# Designing an antibody Fv against FliL

The target is FliL, a flagellar protein from bacteria of the family Desulfovibrionaceae. The site combines one face of a helix with neighboring strands and loops, and it mixes hydrophobic side chains with charged ones.

Target sequence: MRHATLPRLLAALLVCLLWPQAGHTQADAVVRGGTAVYPGLDVNIADGGRLARLHIAFEAQCVDAPSAQMAASPQTREAILLFLRDKTATELATVPGKRQFKQDLMAVMNKAMGGPRVVRLYFLQLVVL

Starting Fv: VH: EVQLVQSGAEVKKPGSSVKVSCKASGYTFEYALMHWVRQAPGQGLEWIGEIAARSGRTNYNQKFKDRATLTVDKSTSTAYMELSSLRSEDTAVYYCARYYPEDGGGVGTDIWGQGTLVTVSS VL: DIQMTQSPSSVSASVGDRVTITCKASQGIDDDLAWYQQKPGKSPKLLIYAAGKLQSGVPSRFSDSGSGTDFTLTISSLQPEDFATYFCQQDYYGRITFGGGTKVEIK

Predicted complex (target, then binder):
């Protein structure tokens, strides 16, 4: 009977160890009709031996509402985040670099969805901080 | 290969309507947007609108919004453009043009129909 | 609507010449520009899409540059088959407009 308190201490320690601490949260994608809206994604990227922060907000116009749901899916979101982490501040500093980035993002999304379902991207923000 | 074949030339009276067809082959029709563009004799290109072949969702040039109707028939891979309340100023060659989003994306339409001359005269 | 002002309206040139055609947008259109070639009695043919990507089968003597409001098509060494009319097209937020065209003629 004197050992009944040990399981509660272990449970409390496990809960504390599993408790996530201050972290960055990404805004969820939202679907409006045939459009997937990414109101804010943030990743760290390389900047000549330092880290910079890439922030993007964009809308993906799709061929139909099911395609917009796929574009907002966790699988597509993860493909987007992996793509963003491979960028550098140097390549995004130029007009040609930004042009290529926008085209490549559309390609990454369409590949993740198994076909050409995104037809246009509209960037609300594309900022390196 | 990829082809867009349009219906033949038409002569119309003012106030009537015209419906131009555009039959697609050689690609997955449902993956594309179909654009409609016109060119008056000796003039430049004017965008009428677009339609998503999968859903029938349309986007119109505001100039044509009240007179143009874009539709598709997925079973025949055919797009249609209907223009109502015709005037002599609507005399033009009317083109369908596909936008096929690929992995990579882009601006512009890669395949055009042969054009349909619509003549509006009294 | 976004107006696309294309200049010059015509160019007289010889085979081998460098030809430059400009399009100016009435407001910033980012990089959403395409270029077309049209020969008399024919449909337009896409040359350049997606900010400098050449359409398949288009010779490397065609190139574009620019951003924002000012865009240029360059033919580095004009060939006999390049005598045609050229159009720019913007697609900013899906509201498509074309430039007025530039006719490239034999000098």
């Amino acid at each position: 009977m004197r050992h009944a308190t040990l399981p509660r201490l272990l449970a409390a320690l496990l809960v504390c160890l599993l408790w996530p601490q201050a972290g960055h949260t990404q805004a969820d994608a939202v679907v409006r009709g045939g459009t997937a809206v990414y109101p804010g994604l943030d990743v760290n990227i390389a900047d000549g031996g330092r880290l910079a922060r890439l922030h993007i907000a964009f809308e993906a116009q799709c061929v139909d509402a099911p395609s917009a749901q796929m574009a907002a899916s966790p699988q597509t979101r993860e493909a987007i985040l992996l793509f963003l982490r491979d960028k550098t501040a140097t390549e995004l500093a130029t007009v040609p670099g930004k042009r290529q980035f926008k085209q490549d993002l559309m390609a990454v999304m369409n590949k993740a969805m198994g076909g050409p379902r995104v037809v246009r991207l509209y960037f609300l923000q594309l900022v390196v901080l | 290969e990829v082809q867009l074949v349009q219906s033949g030339a038409e002569v119309k009276k003012p106030g009537s309507s015209v419906k131009v067809s555009c039959k697609a082959s050689g690609y997955t029709f449902e993956y594309a947007l179909m654009h409609w563009v016109r060119q008056a004799p000796g003039q430049g290109l004017e965008w009428i609108g677009e339609i998503a072949a999968r859903s029938g969702r349309t986007n119109y040039n505001q100039k044509f919004k009240d007179r143009a109707t874009l539709t598709v028939d997925k079973s025949t891979s055919t797009a249609y453009m209907e223009l109502s309340s015709l005037r002599s100023e609507d005399t033009a060659v009317y083109y369908c043009a596909r936008y096929y989003p690929e992995d990579g994306g882009g601006v512009g339409t890669d395949i055009w129909g042969q054009g349909t001359l619509v003549t509006v005269s009294s | 609507d976004i107006q696309m002002t294309q200049s010059p309206s015509s160019v007289s040139a010889s085979v081998g010449d460098r030809v430059t055609i400009t399009c100016k947008a009435s407001q910033g259109i980012d990089d959403d520009l395409a270029w077309y070639q049209q020969k008399p009695g024919k449909s337009p043919k896409l040359l350049i899409y997606a900010a400098g990507k050449l359409q398949s089968g288009v010779p490397s003597r065609f190139s574009d540059s620019g951003s924002g409001t000012d865009f240029t098509l360059t033919i580095s060494s004009l060939q006999p088959e390049d005598f045609a009319t050229y159009f720019c097209q913007q697609d900013y937020y899906g509201r498509i407009t074309f430039g007025g065209g530039t006719k490239v003629e034999i000098k």

Antibody residues are labelled HC (heavy chain) or LC (light chain), and unlabelled residues belong to FliL. Numbering runs sequentially along each chain. Nothing here is measured in a lab: every structure and outcome is a computed prediction. Each round makes substitutions in the current lead, the best design so far, and is compared with it.

## Round 1: HC L33I

What happens when a CDR-H1 leucine becomes its isomer, isoleucine?

Prediction: The variant ranks worse and is set aside. HC Leu33 rests against Val119 on a target strand. Isoleucine branches closer to the backbone and may fit less well in this setting, but the variant cannot be placed reliably, so its contacts are unknown.

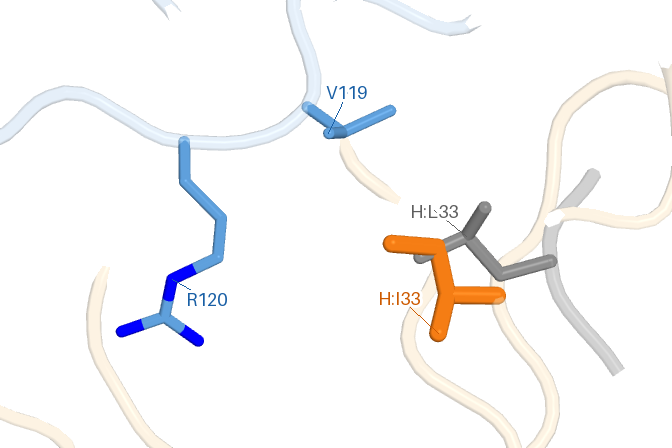
HC L33I beside Val119 and Arg120, with the old side chain gray, the new one orange and target residues blue. These views use one predicted model apiece and draw its polar contacts as dashes; the text goes by what most predictions agree on, which may be fewer bonds.

## Round 2: HC Y99R, HC D103P and LC K53N

How do two CDR-H3 substitutions combine with one in CDR-L2?

Prediction: Predicted binding is essentially unchanged, and the current lead stays. HC Arg99 still touches Val119 but lacks the tyrosine's hydrogen bond to its backbone, and it lies against the similarly charged Arg120. HC position 103 makes little contact either way. LC Asn53 keeps the lysine's hydrogen bond to Gln103 without its packing. Elsewhere, LC Tyr93 reaches Leu124 and LC Ala51 leaves Arg99, so gains and losses may cancel.

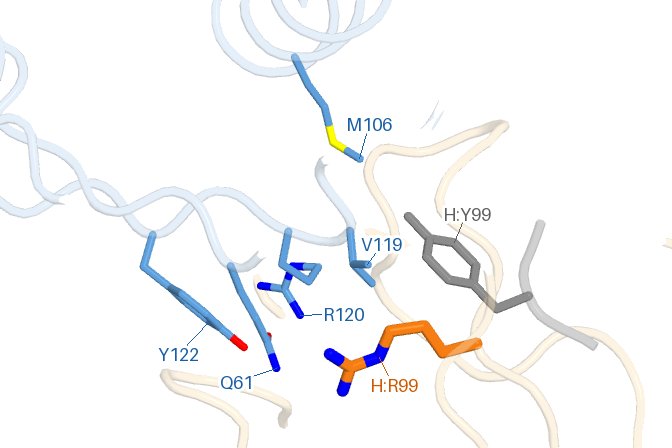
HC Y99R with Gln61, Met106, Val119, Arg120 and Tyr122.

## Round 3: LC D31L

What follows when a CDR-L1 aspartate becomes a hydrophobic leucine?

Prediction: This design ranks better and becomes the current lead. LC Asp31 forms a salt bridge with Arg99 on the helix, whereas leucine keeps only the packing. Arg99 also loses its contact with LC Ala51 and a hydrogen bond to the LC Gly66 backbone. The lost contacts do not explain the gain, though leucine may suit the arginine's hydrocarbon stem and cost less to remove from water.

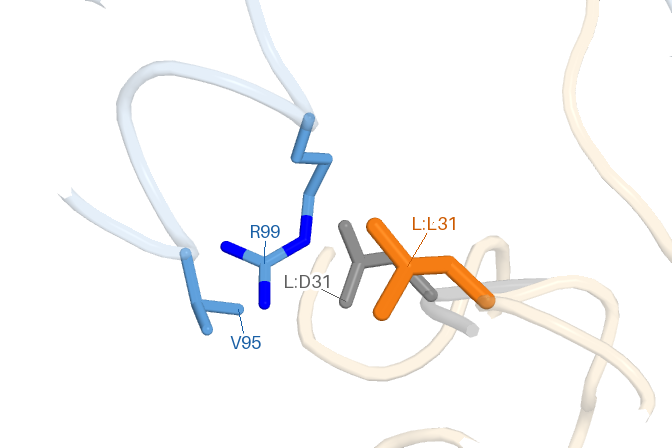
LC D31L near Val95 and Arg99.

## Round 4: HC D103V, HC G104E and LC D91W

What if CDR-H3 takes valine and glutamate while CDR-L3 takes tryptophan?

Prediction: Predicted binding is greatly reduced, and none of the three is kept. The two HC positions scarcely meet FliL in the current lead, while LC Asp91 forms a salt bridge with Arg120. Replacing that acid with a bulky ring is a plausible cause, but the substitutions are not separated and the new complex is uncertain.

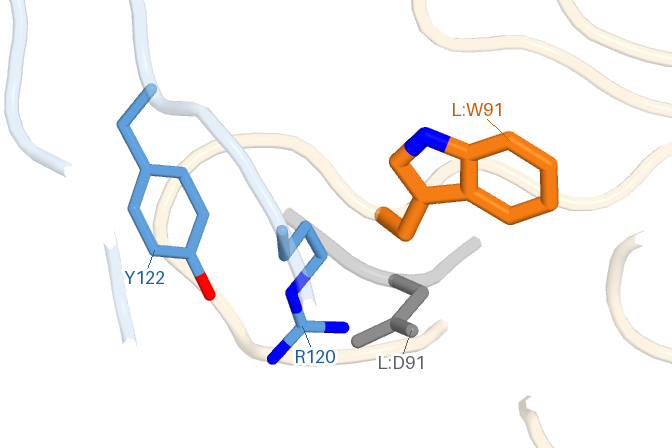
LC D91W beside Arg120 and Tyr122.

## Round 5: LC Y93D

How does aspartate fare in place of a CDR-L3 tyrosine?

Prediction: It ranks far worse and is dropped. LC Tyr93 lies against Glu59 and Tyr122. Aspartate removes the ring and would bring a negative charge near Glu59. Repulsion is only an inference, since no dependable arrangement emerges for the variant.

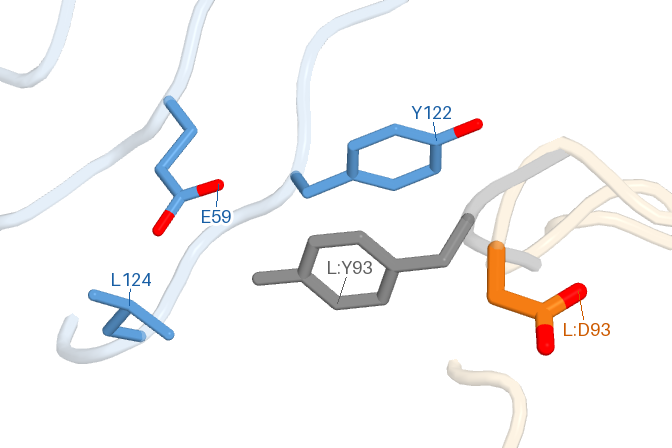
LC Y93D laid onto the earlier design's pose, with Glu59, Tyr122 and Leu124.

## Round 6: LC Y93K

And what does lysine do at the same position?

Prediction: The ranking is about the same, so tyrosine stays. LC Lys93 keeps the contact with Tyr122 but not with Glu59. The ring itself therefore seems dispensable, which suggests that aspartate suffers from its charge or its short reach.

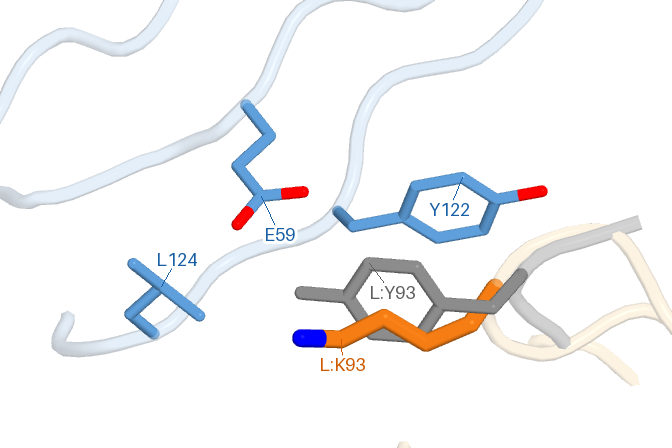
LC Y93K with Glu59, Tyr122 and Leu124.

## Round 7: HC A52V

What comes of enlarging a CDR-H2 alanine to valine?

Prediction: Predicted binding is improved, and the substitution is carried forward. HC Ala52 only grazes Val63, while valine sits against it, probably filling a small gap. HC Ser55 gains a backbone-to-backbone hydrogen bond with Val63 and HC Arg57 meets Gly33, although HC Tyr99 loses its hydrogen bond to Val119.

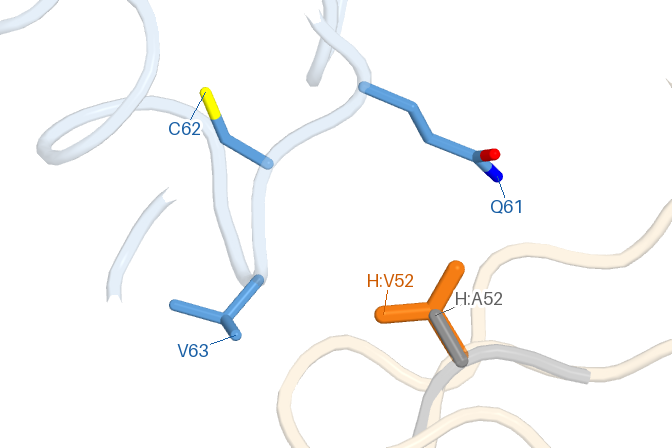
HC A52V near Gln61, Cys62 and Val63, with the old binder laid onto the new pose.

## Round 8: LC D30N

Does it matter if this CDR-L1 acid becomes a neutral amide?

Prediction: The variant ranks worse, and aspartate remains. LC Asp30 forms a salt bridge with Lys102, whereas asparagine hydrogen bonds to the Phe123 backbone. The two side chains are similar in size, so the lost charge is the likely reason.

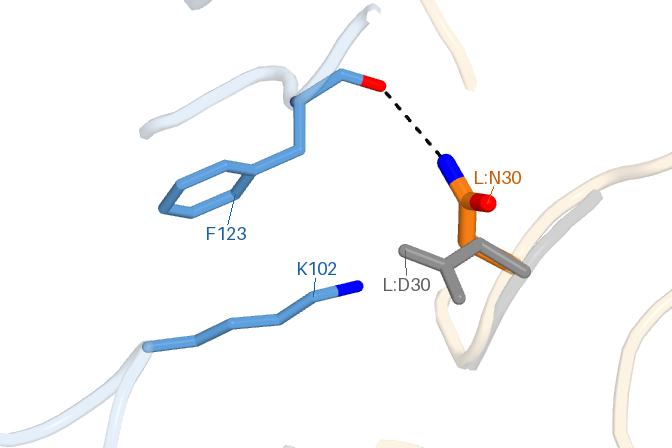
LC D30N with Lys102 and Phe123.

## Round 9: HC T28D, HC L33I and HC R57Q

What happens when isoleucine returns alongside substitutions in CDR-H1 and CDR-H2?

Prediction: Together they rank better, and all three enter the current lead. HC position 28 has no lasting contact before or after, and HC Ile33 touches Val119 as leucine does. HC Gln57 trades the arginine's contact with Gly33 for a hydrogen bond to the Gly34 backbone.

Nearby, HC Tyr31 gains packing with Val119 and hydrogen bonds to Asn110 and the Val118 backbone. Packing is lost between HC Tyr99 and Val119, and between LC Asp91 and Arg120. No single substitution can take the credit, but one that ranks worse alone can evidently belong to a better combination.

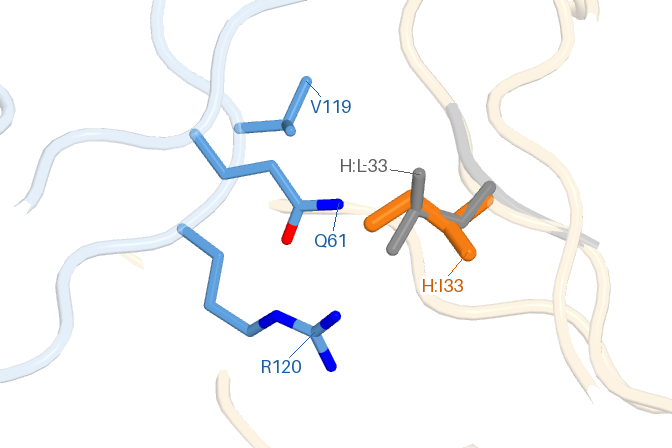
HC L33I with Gln61, Val119 and Arg120.

## Round 10: HC G105A

What does adding a methyl group to a CDR-H3 glycine do?

Prediction: It leaves predicted binding about unchanged and is not adopted. Alanine makes fuller contact with Gln103, which glycine only brushes, and HC Tyr99 regains its hydrogen bond to Val119. Extra contacts need not raise a design's rank.

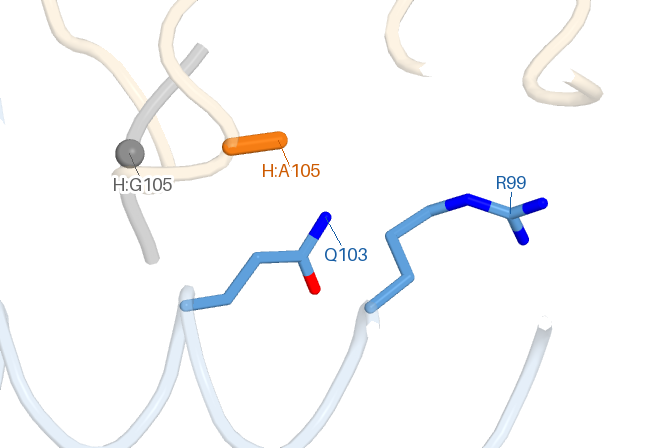
HC G105A near Arg99 and Gln103, with the old binder laid onto the new pose.

## Round 11: LC G52P

How does CDR-L2 respond when glycine becomes proline?

Prediction: The design ranks far worse, so glycine stays. Proline presses against Arg99, which glycine hardly reaches. Across the interface, HC Tyr31 loses its contacts with Asn110, Val118 and Val119, while HC Tyr99 recovers its hydrogen bond to Val119. Proline's restricted backbone may reshape the loop and shift how the Fv sits.

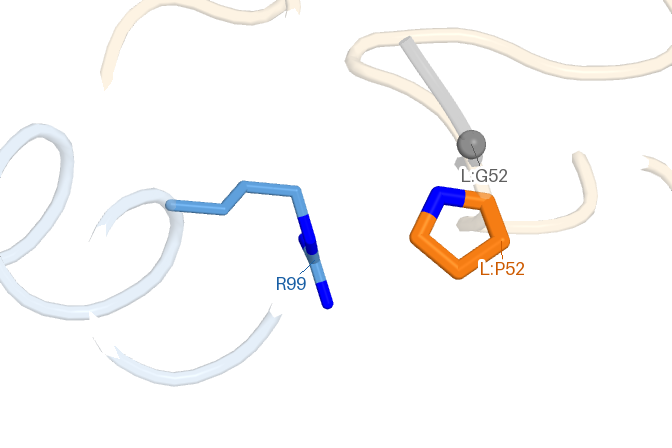
LC G52P beside Arg99.

## Round 12: HC G104S

What about serine in place of another CDR-H3 glycine?

Prediction: The rank barely moves, and the current lead stands. HC Gly104 just skims Gln103 and serine finds no consistent partner, suggesting a peripheral position.

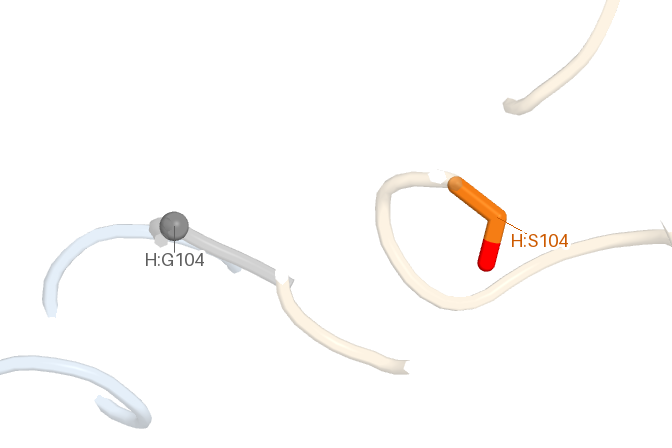
HC G104S with the old binder laid onto the new pose and no target residue close enough to draw.

## Round 13: HC P101L

What results when a CDR-H3 proline becomes leucine?

Prediction: Predicted binding is sharply reduced, and proline is retained. Both residues contact Met106 and Val119, but with leucine HC Tyr31 loses Asn110, Val118 and Val119. Proline's compact, rigid ring may hold the loop in a shape that leucine cannot maintain.

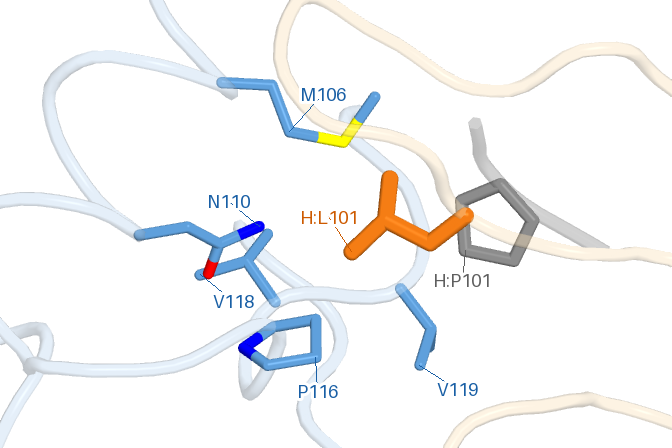
HC P101L with Met106, Asn110, Pro116, Val118 and Val119.

## Round 14: HC Y31Q

What is the effect of exchanging a CDR-H1 tyrosine for glutamine?

Prediction: The two rank about equally, so tyrosine stays. HC Tyr31 touches Val63, Pro116, Arg117 and Val119 and hydrogen bonds to Asn110 and the Val118 backbone. Glutamine keeps only Pro116. The contacts do not explain this tolerance, which cautions against blaming rounds 11 and 13 on HC Tyr31 alone.

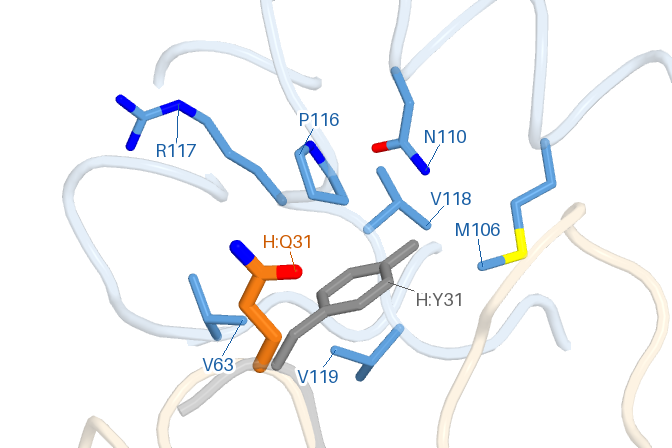
HC Y31Q with target residues including Val63, Asn110, Pro116 and Val119.

## Round 15: HC I33E, HC R54F and LC D30E

How do glutamates in CDR-H1 and CDR-L1 combine with phenylalanine in CDR-H2?

Prediction: The combination ranks far worse and is discarded. HC I33E puts a charge where isoleucine meets Val119. HC R54F removes a salt bridge with Asp64, along with a like-charge pairing near Arg117. LC D30E lengthens the acid that pairs with Lys98 and Lys102. Any of these could contribute, and the predicted complex is too uncertain to show new contacts.

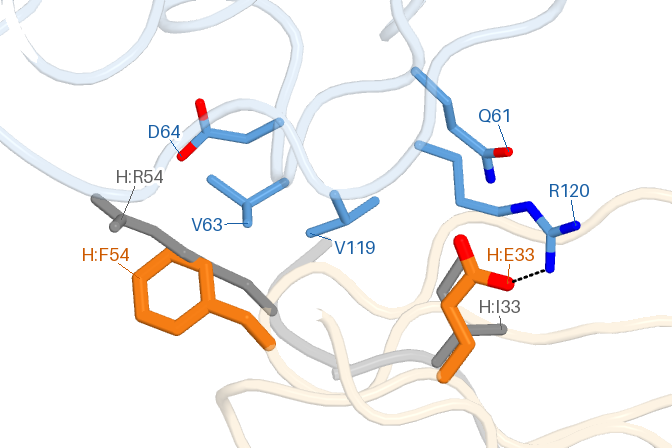
HC R54F and HC I33E with Gln61, Val63, Asp64, Val119 and Arg120.

## What FliL wants from a binder

The best design comes from round 9 and carries HC T28D, HC L33I, HC A52V, HC R57Q and LC D31L. It ranks far better than the start, and its interface is confidently predicted.

Final Fv: VH: EVQLVQSGAEVKKPGSSVKVSCKASGYDFEYAIMHWVRQAPGQGLEWIGEIVARSGQTNYNQKFKDRATLTVDKSTSTAYMELSSLRSEDTAVYYCARYYPEDGGGVGTDIWGQGTLVTVSS VL: DIQMTQSPSSVSASVGDRVTITCKASQGIDLDLAWYQQKPGKSPKLLIYAAGKLQSGVPSRFSDSGSGTDFTLTISSLQPEDFATYFCQQDYYGRITFGGGTKVEIK

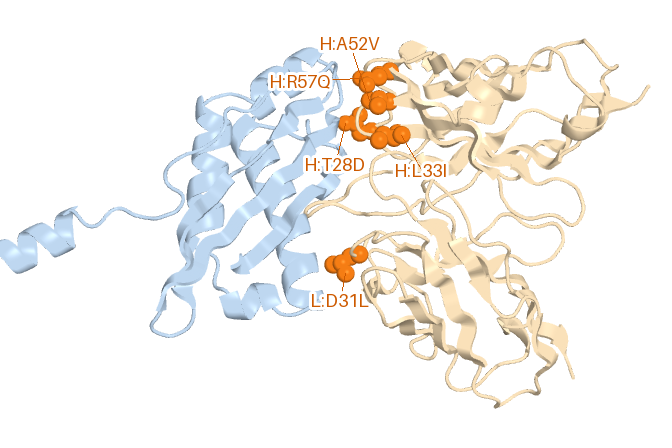
The whole final complex, with FliL pale blue, the Fv pale orange and side chains that differ from the start as orange spheres.

The predictions favor modest hydrophobic side chains at two places: HC Val52 against Val63, and LC Leu31 along Val95, Lys98 and Arg99. They also favor the charge of LC Asp30 beside Lys98 and Lys102. Less directly supported, because no round isolates a benefit, are HC Ile33 on Val119, HC Gln57 at Gly34, HC Arg54 at Asp64, and HC Glu50 and LC Asp91 around Arg120.

There is some freedom at HC position 31, which accepts glutamine, and at LC position 93, which accepts lysine. The predictions disfavor aspartate at LC position 93 near Glu59, and they favor keeping HC Pro101 and LC Gly52, probably for the loop shapes they allow.